# Side-chain chemistry of a nanobody against a charged site on dephospho-CoA kinase

A surface that mixes positive and negative charges poses a difficult chemical problem: a binder must replace the water around these groups with suitable partners, yet a side chain that approaches an opposite charge may also approach a like one. The site examined here, on dephospho-CoA kinase from the Patescibacteria group, placed lysine and arginines among acidic residues, hydroxyl groups and small nonpolar patches. All structures and binding outcomes below came from computation, and none from experiment.

Target sequence: MTAKNMIIGLTGKMAAGKGTVAGYLVEQGYVYHSLSDVLRGELERRGVPESIPNLIDVGNELRTIEGPGVLGKRILKMIQDADENKALADSIRHPAEIQALRHIQEFYLIGVDAPQAIRYKRMAARGRSGDEMTFDQFQENDNKQLKSDDPNSQQILDCLKQADYTIVNEGSLDELRQKIDSILKEMDRSAK

Starting nanobody (VHH) sequence: QVQLQESGGGLVQAGGSLRLSCAASERSIRLYNTGWFRQAPGREREFLAQIRGLSGSTYYAESVKDRTTISRDNAKNTVYLEMNNLNADDTGIYFCAAVEIIDDDDPPPYEYWGQGTQVTVSS

A model of the two together, with the target as the first chain:
Amino acid sequence: MTAKNMIIGLTGKMAAGKGTVAGYLVEQGYVYHSLSDVLRGELERRGVPESIPNLIDVGNELRTIEGPGVLGKRILKMIQDADENKALADSIRHPAEIQALRHIQEFYLIGVDAPQAIRYKRMAARGRSGDEMTFDQFQENDNKQLKSDDPNSQQILDCLKQADYTIVNEGSLDELRQKIDSILKEMDRSAK
Amino acid sequence: QVQLQESGGGLVQAGGSLRLSCAASERSIRLYNTGWFRQAPGREREFLAQIRGLSGSTYYAESVKDRTTISRDNAKNTVYLEMNNLNADDTGIYFCAAVEIIDDDDPPPYEYWGQGTQVTVSS
């Protein structure tokens, strides 16, 4: 029996460590795609600088105009056009994006979480300069991504509730990689 | 922590090309967004191009987009900048810079910088 295409989706709270999870999955042979790269292309076309607020705003606009699953549908098309056996869809922020990707037979969603204080310290410790990321600004941006009254805006908490697996990234890199390895083994068992 | 070293600078004739290298050590460039900047005498540091570590997506400043290419070689852990059709305004110190990817959506203030390499364009 021929192996089926597999898509792993990533969702999670701001600065929870999705990049580290994604990097490890890429080492395991998954081809990386980011829903946010669609948004970066749109900002570039408009001549608007990239920022967290601008990415949020253009994403909400696209979801309003073309439907809340638009970013999921565009990434799915890219994966299918490239005929990829193992693909990673990063930056999932809306349940409708999940729904679009779950239409494909072999999709698993991983939620990446960490305590807010740890997430802020990770961003702050990277030598962030300028005025845009005090703790209050971080918390404001974080809250805008987690939940909104606007059904076309980002809904991270609802996405996390739909995750097939959740990683709380609060320990060492080795511990994180062990959690990922366990998830991959479980996915292999579930596929057969 | 990643360490960066630029090379490939020097004297270049007007109308010619440059090819700069940014060799990274201690950490893989796949875990970083990497950019090239330059600073002409008496001017502010100017963004030129970025390559994102996970996706490989590239972004360019509009002023240089038509003659500039950023690329990488993951096996050599090196990021490159090529720029064609040079003129005197391209004279300056060229820097590579990197920021670790915590979340793909994070806008980068770049954390790690190389020492810079001088490019001088002669007539």

Residues were numbered sequentially along each chain, without an antibody numbering scheme. The nanobody engaged the site mainly through its CDR2 and CDR3 loops. Each mutant was made from the running best, initially the starting design, and compared with it. Mutations always refer to the binder.

## 1. Y59F and D104L

In CDR2, Y59 lay against target R40. In CDR3, D104 hydrogen-bonded to target Y32 and S34 and formed a salt bridge and a backbone hydrogen bond with R40, despite sitting near acidic D37 and D90. The model reported greatly impaired binding and no reliable pose. Leucine cannot reproduce a carboxylate's polar bonds, a plausible cause, although the lost Y59 hydroxyl may also have mattered.

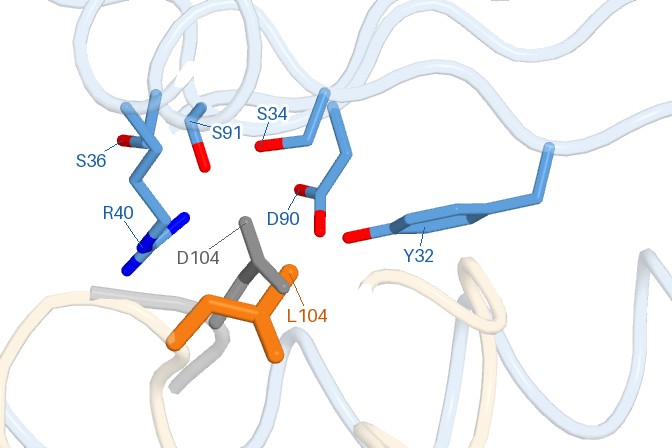
D104L near target Y32, S34 and R40, with the old side chain gray, the new one orange and target residues blue. Each close-up shows one of several predicted models, with close polar atoms joined by dashes; the text goes by what most predictions agree on, which may be fewer bonds.

## 2. S55L

S55 of CDR2 rested against target Y32 and hydrogen-bonded to D37. Predicted affinity fell sharply relative to the running best. The mutant could not be placed with confidence, but leucine's greater bulk and lack of a hydroxyl offered likely explanations.

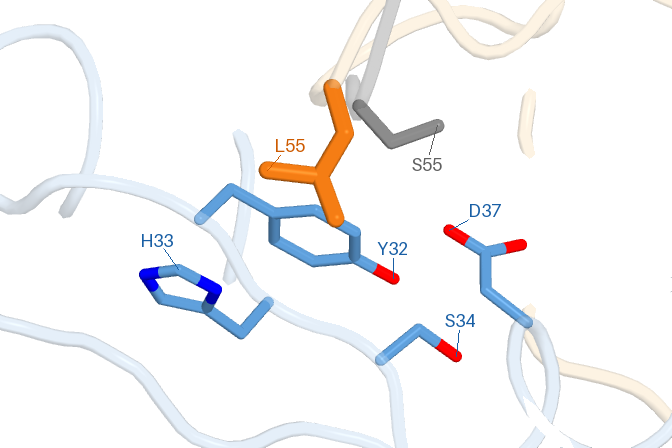
S55L laid onto the earlier design's pose, beside target Y32, H33, S34 and D37.

## 3. S57W

S57, also in CDR2, hydrogen-bonded to target D37. The mutant behaved in the model as an improved binder and became the running best. Tryptophan lay across target D37, R40 and G41, and binder I102 gained a backbone hydrogen bond with K18. The broad indole ring probably covered enough of this helix to outweigh the lost serine bond.

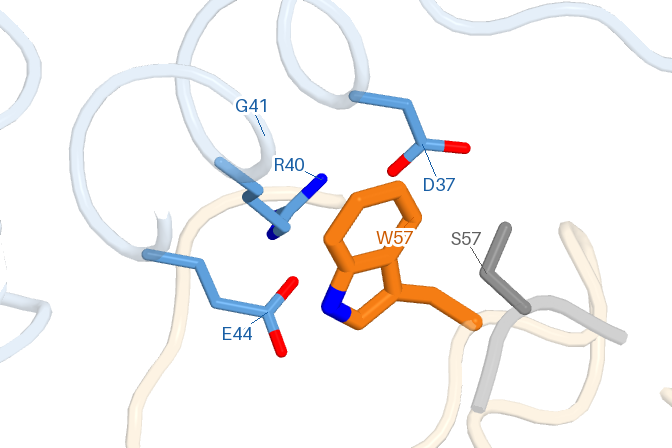
S57W beside target D37, R40, G41 and E44.

## 4. I102E

I102 of CDR3 contacted target A15, R122 and R126, and its backbone bonded to those of K18 and G19. The mutant was predicted to roughly match the running best, which was retained. Glutamate kept only the G19 bond and R126 contact, and binder D103 lost its hydrogen bond to the A15 backbone. The isoleucine side chain thus seemed dispensable, although the contacts did not explain why these losses cost so little.

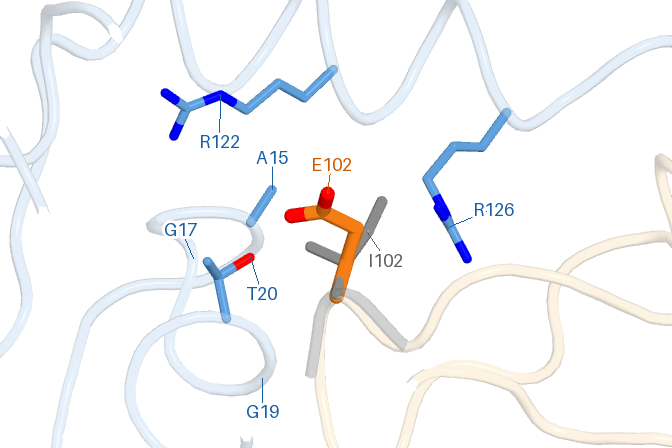
I102E among target A15, G19, R122 and R126.

## 5. Y59L and P109N

In the running best, Y59 hydrogen-bonded to target R40 and E50, while P109 of CDR3 leaned on R126 and G127. By the model's reckoning, the mutant was the stronger binder, and both mutations were carried forward. L59 merely grazed target E44, whereas N109 stayed against G127 and hydrogen-bonded to the R126 backbone. Asparagine's amide may have supplied a useful anchor, but neither mutation was tested alone.

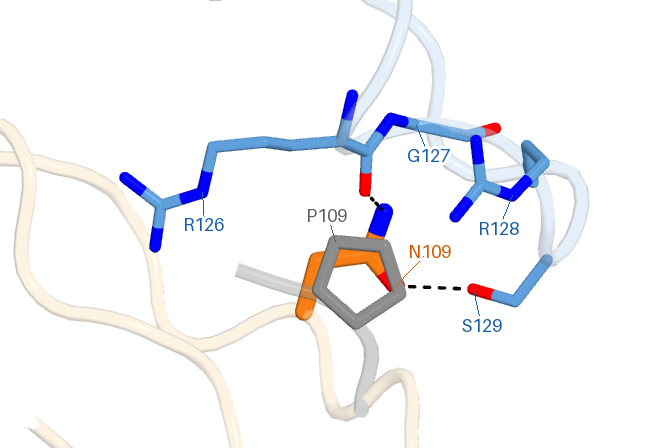
P109N beside target R126, G127, R128 and S129.

## 6. W57K and I101S

W57 covered target D37, R40 and G41, while I101 of CDR3 only brushed G19 and T20. The computed outcome was much looser binding. S101 remained marginal, and K57 touched only D37, without a salt bridge. Loss of the ring's coverage was the likelier cause, though an effect of I101S on loop shape could not be excluded.

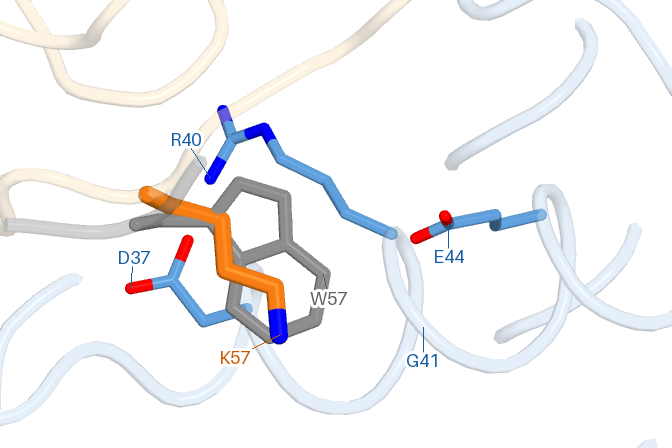
W57K beside target D37, R40, G41 and E44.

## 7. S55F

This mutation replaced the serine that touched target Y32 and bonded to D37. The model indicated severely impaired binding and gave no dependable pose. An aromatic ring might in principle stack with Y32, but, like leucine, phenylalanine probably demanded too much room while leaving D37 without its hydroxyl partner.

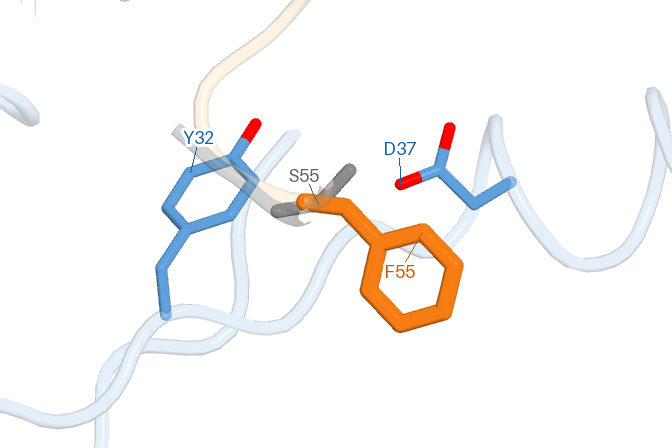
S55F beside target Y32 and D37.

## 8. R52D, I102L and D104E

Binder R52, in CDR2, lay against target R40 despite their like charges. I102 made backbone bonds to K18 and G19 and touched R126, while D104 linked Y32, S34 and R40. Predicted affinity decreased greatly. D52 had no stable contact, yet L102 added a backbone bond to target T20, and E104 added hydrogen bonds to S36 and S91. Extra bonds evidently did not guarantee a better prediction. Lost contact with R40 at position 52, or strain from the longer glutamate, may have outweighed them.

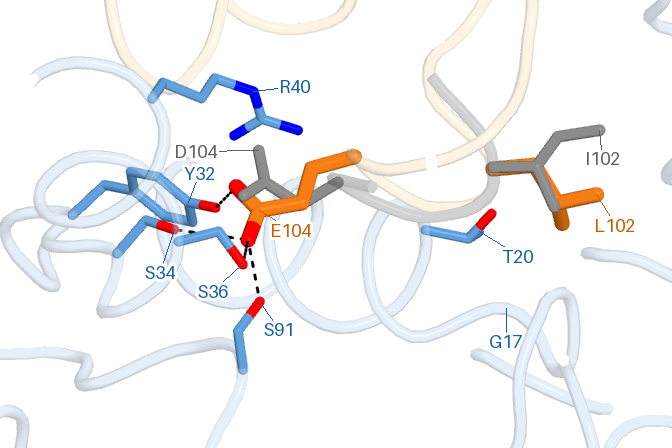
D104E and I102L near target G17, T20, Y32, S34, S36, R40 and S91.

## 9. S55R

Arginine replaced the serine adjoining target Y32 and hydrogen-bonded to D37. The mutant behaved computationally as a badly compromised binder, without a trustworthy pose. Although arginine could in principle pair with D37, it fared like leucine and phenylalanine, suggesting that this position required a small side chain.

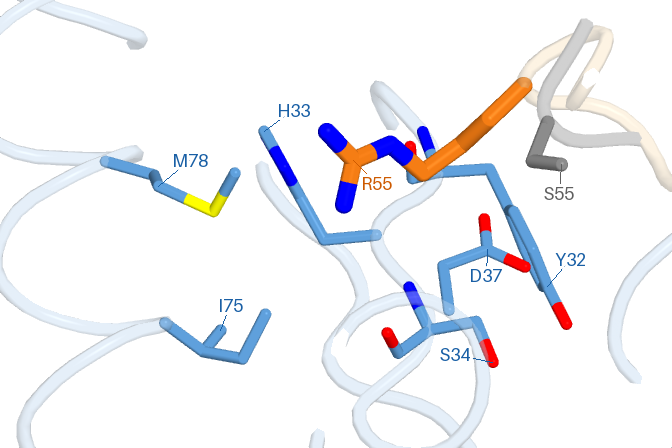
S55R laid onto the earlier design's pose, near target Y32, D37, I75 and M78.

## 10. L31F and D105K

L31 of CDR1 touched target G23. D105 of CDR3 hydrogen-bonded to target S36, formed salt bridges with R40 and R93, and contacted target L55. The running best was predicted to remain the better binder. F31 additionally reached E27, and K105 hydrogen-bonded to Q145, but both salt bridges disappeared and the lysine sat near positively charged R93. This charge reversal was the probable, though not isolated, cause.

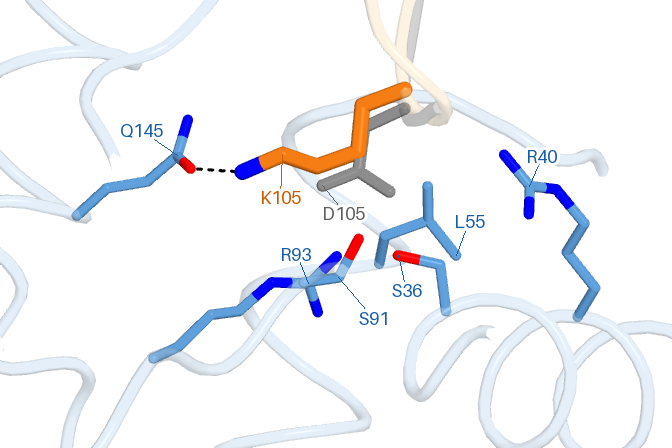
D105K among target S36, R40, L55, R93 and Q145.

## 11. L54P, I102S and D104F

L54 of CDR2 contacted target A22 and Y32, I102 bonded to the K18 and G19 backbone, and D104 held Y32, S34 and R40. The model judged the mutant a far weaker binder. The pose shifted: P54 kept only Y32, S102 lost steady contact, and F104 settled against target I52, L55, I56 and R93. Binder W57, D103 and D105 also lost contacts. The new, largely nonpolar packing apparently could not replace the polar network, but the three effects were inseparable.

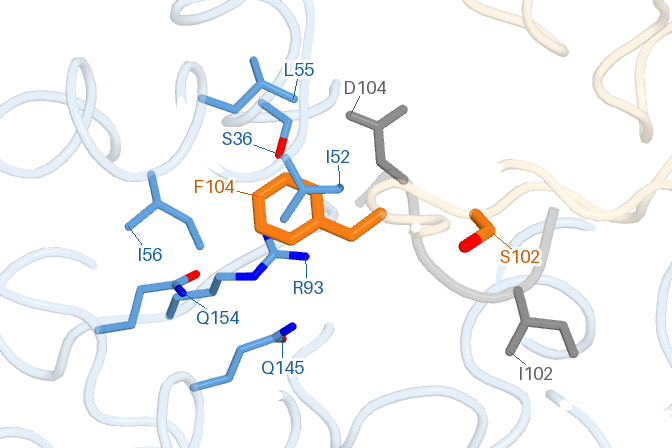
D104F and I102S, with the old binder laid onto the new pose, near target I52, L55, I56 and R93.

## 12. L59R and D103L

L59 scarcely reached target E44, whereas D103 of CDR3 formed a salt bridge with K18 and a hydrogen bond to the A15 backbone. The calculation pointed to looser binding. R59 gained a salt bridge with target E50, and L103 lay against M14 and A15, while binder I102 lost its G19 bond. Pairing with K18 was plausibly worth more than the new bridge, although the mutations were only tested together.

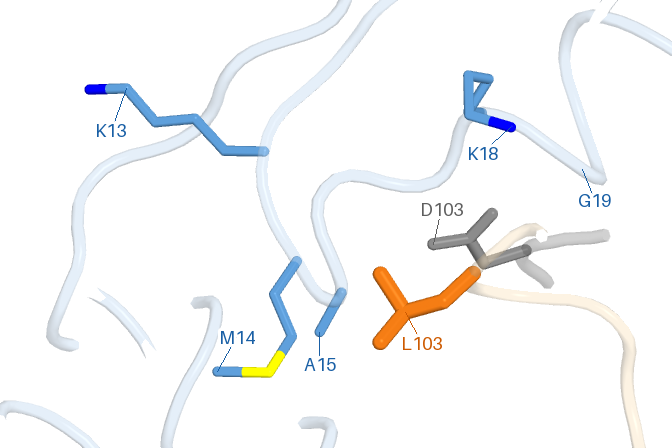
D103L beside target M14, A15, K18 and G19.

## 13. R52D, D106E and P107I

Binder R52 lay against target R40. In CDR3, D106 formed a salt bridge with R126, and P107 lightly touched target I52, M123 and R126. Modelled binding was impaired. E106 kept the bridge, and I107 contacted E50 and R128, bonding to the latter's backbone. However, D52 again had no stable partner, and binder D104 exchanged its R40 salt bridge for one with R93. Weakened engagement of R40 may have been responsible, but no single mutation could be blamed.

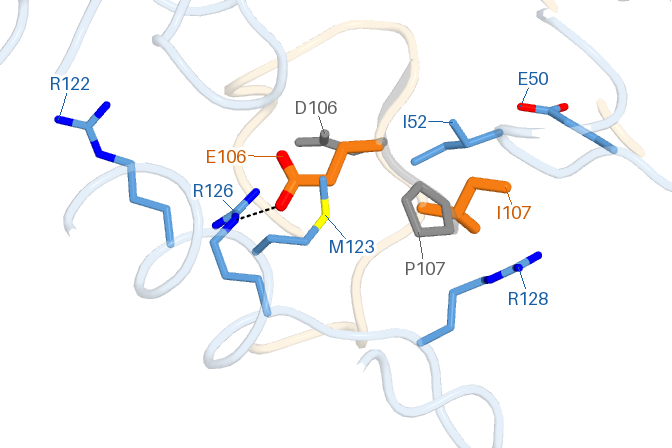
P107I and D106E near target E50, I52, M123, R126 and R128.

## 14. L54G

L54 rested on target A22 and Y32. Its replacement lowered predicted affinity steeply, and no convincing pose emerged. Glycine removes the nonpolar side chain and loosens the backbone, either of which could have unseated CDR2.

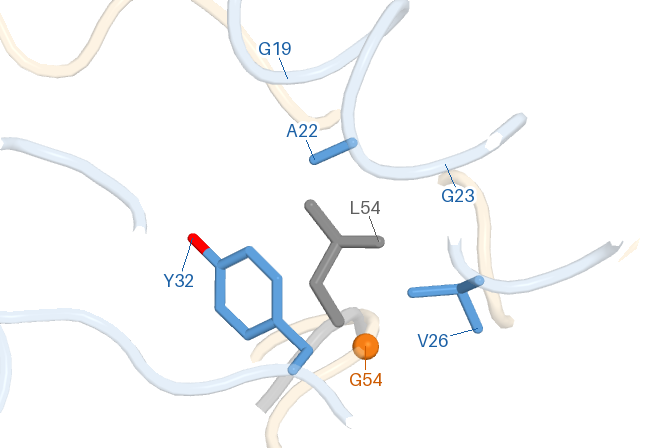
L54G laid onto the earlier design's pose, near target A22, G23, V26 and Y32.

## 15. R30Q, I102K and P107I

R30 of CDR1 only skimmed target V26. I102 bonded to the K18 and G19 backbone and touched R126, while P107 made faint contact with target I52, M123 and R126. The mutant behaved as an improved binder in the model and became the running best. Q30 remained peripheral, K102 kept the G19 bond and R126 contact, and binder L54 lost contact with A22. I107 lay against target E50 and S51. This fuller packing may have helped, although P107I had also appeared in the weaker mutant 13.

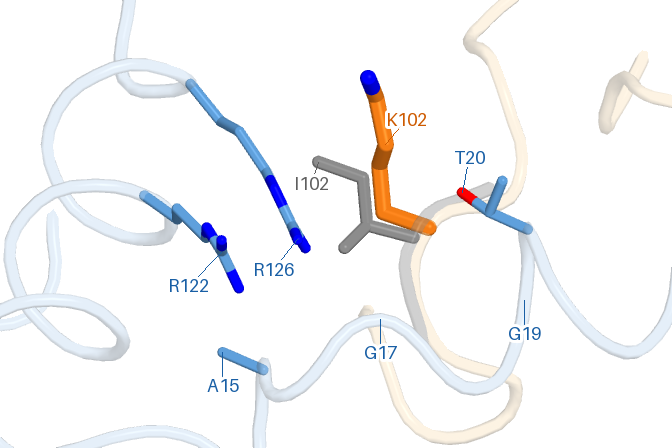
I102K among target A15, G19, R122 and R126.

## 16. Q30R and K102E

Q30 was at the fringe of target V26, and K102 bonded to the G19 backbone and touched R126. The mutant was predicted to bind about as well as the running best, which was kept. R30 lay more fully against V26, and E102 preserved the lysine's contacts. Tolerance of either charge suggested that position 102 acted largely through its backbone, and pointed indirectly to P107I as the source of the preceding gain.

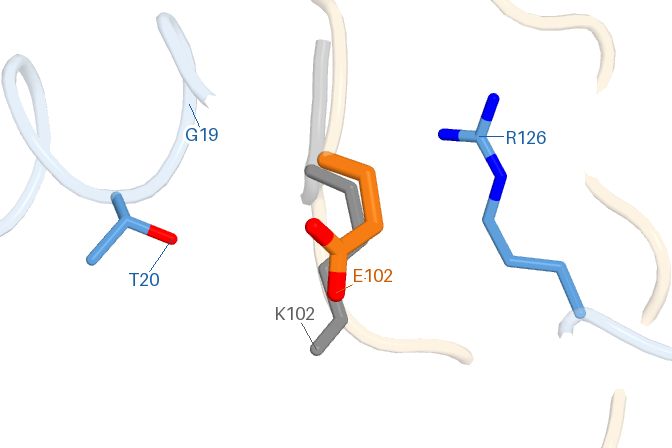
K102E beside target G19, T20 and R126.

## The final design and what the target favored

Mutant 15 was the best overall, carrying R30Q, S57W, Y59L, I102K, P107I and P109N. It was predicted to bind far better than the starting design, with a confidently modelled interface.

Final sequence: QVQLQESGGGLVQAGGSLRLSCAASERSIQLYNTGWFRQAPGREREFLAQIRGLSGWTLYAESVKDRTTISRDNAKNTVYLEMNNLNADDTGIYFCAAVEIKDDDDIPNYEYWGQGTQVTVSS

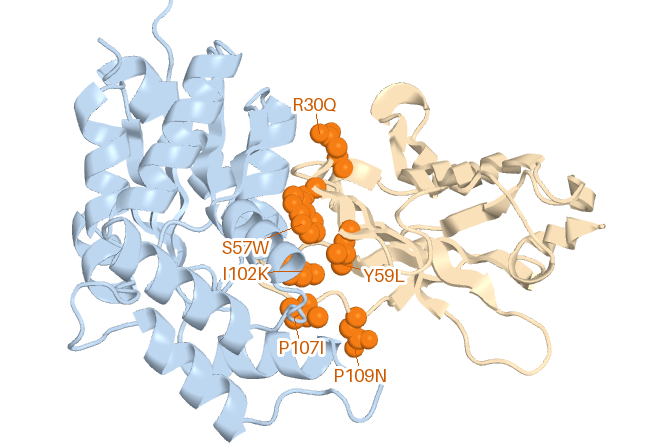
The whole final complex, with the target pale blue, the binder pale orange and side chains differing from the start as orange spheres.

The predictions favored an acidic CDR3 core. Binder D103 paired with target K18, D104 with R40, D105 with R93 and D106 with R126, while D104 and D105 also hydrogen-bonded to nearby hydroxyl groups. Around this core, they favored a backbone bond from position 102 to target G19 and, more tentatively, isoleucine at 107 against E50 and S51 and asparagine at 109 bonded to the R126 backbone.

In CDR2, they favored nonpolar leucine at 54 against target Y32, a small hydroxyl-bearing serine at 55 bonded to D37, and a broad aromatic ring at 57 over D37 and R40. The clearest changes to avoid were added bulk at 55 and glycine at 54. On the less direct evidence of combined mutations, the predictions also disfavored replacing the aspartates at 103 to 105, or exchanging binder R52 for aspartate, even though that arginine faced a like charge.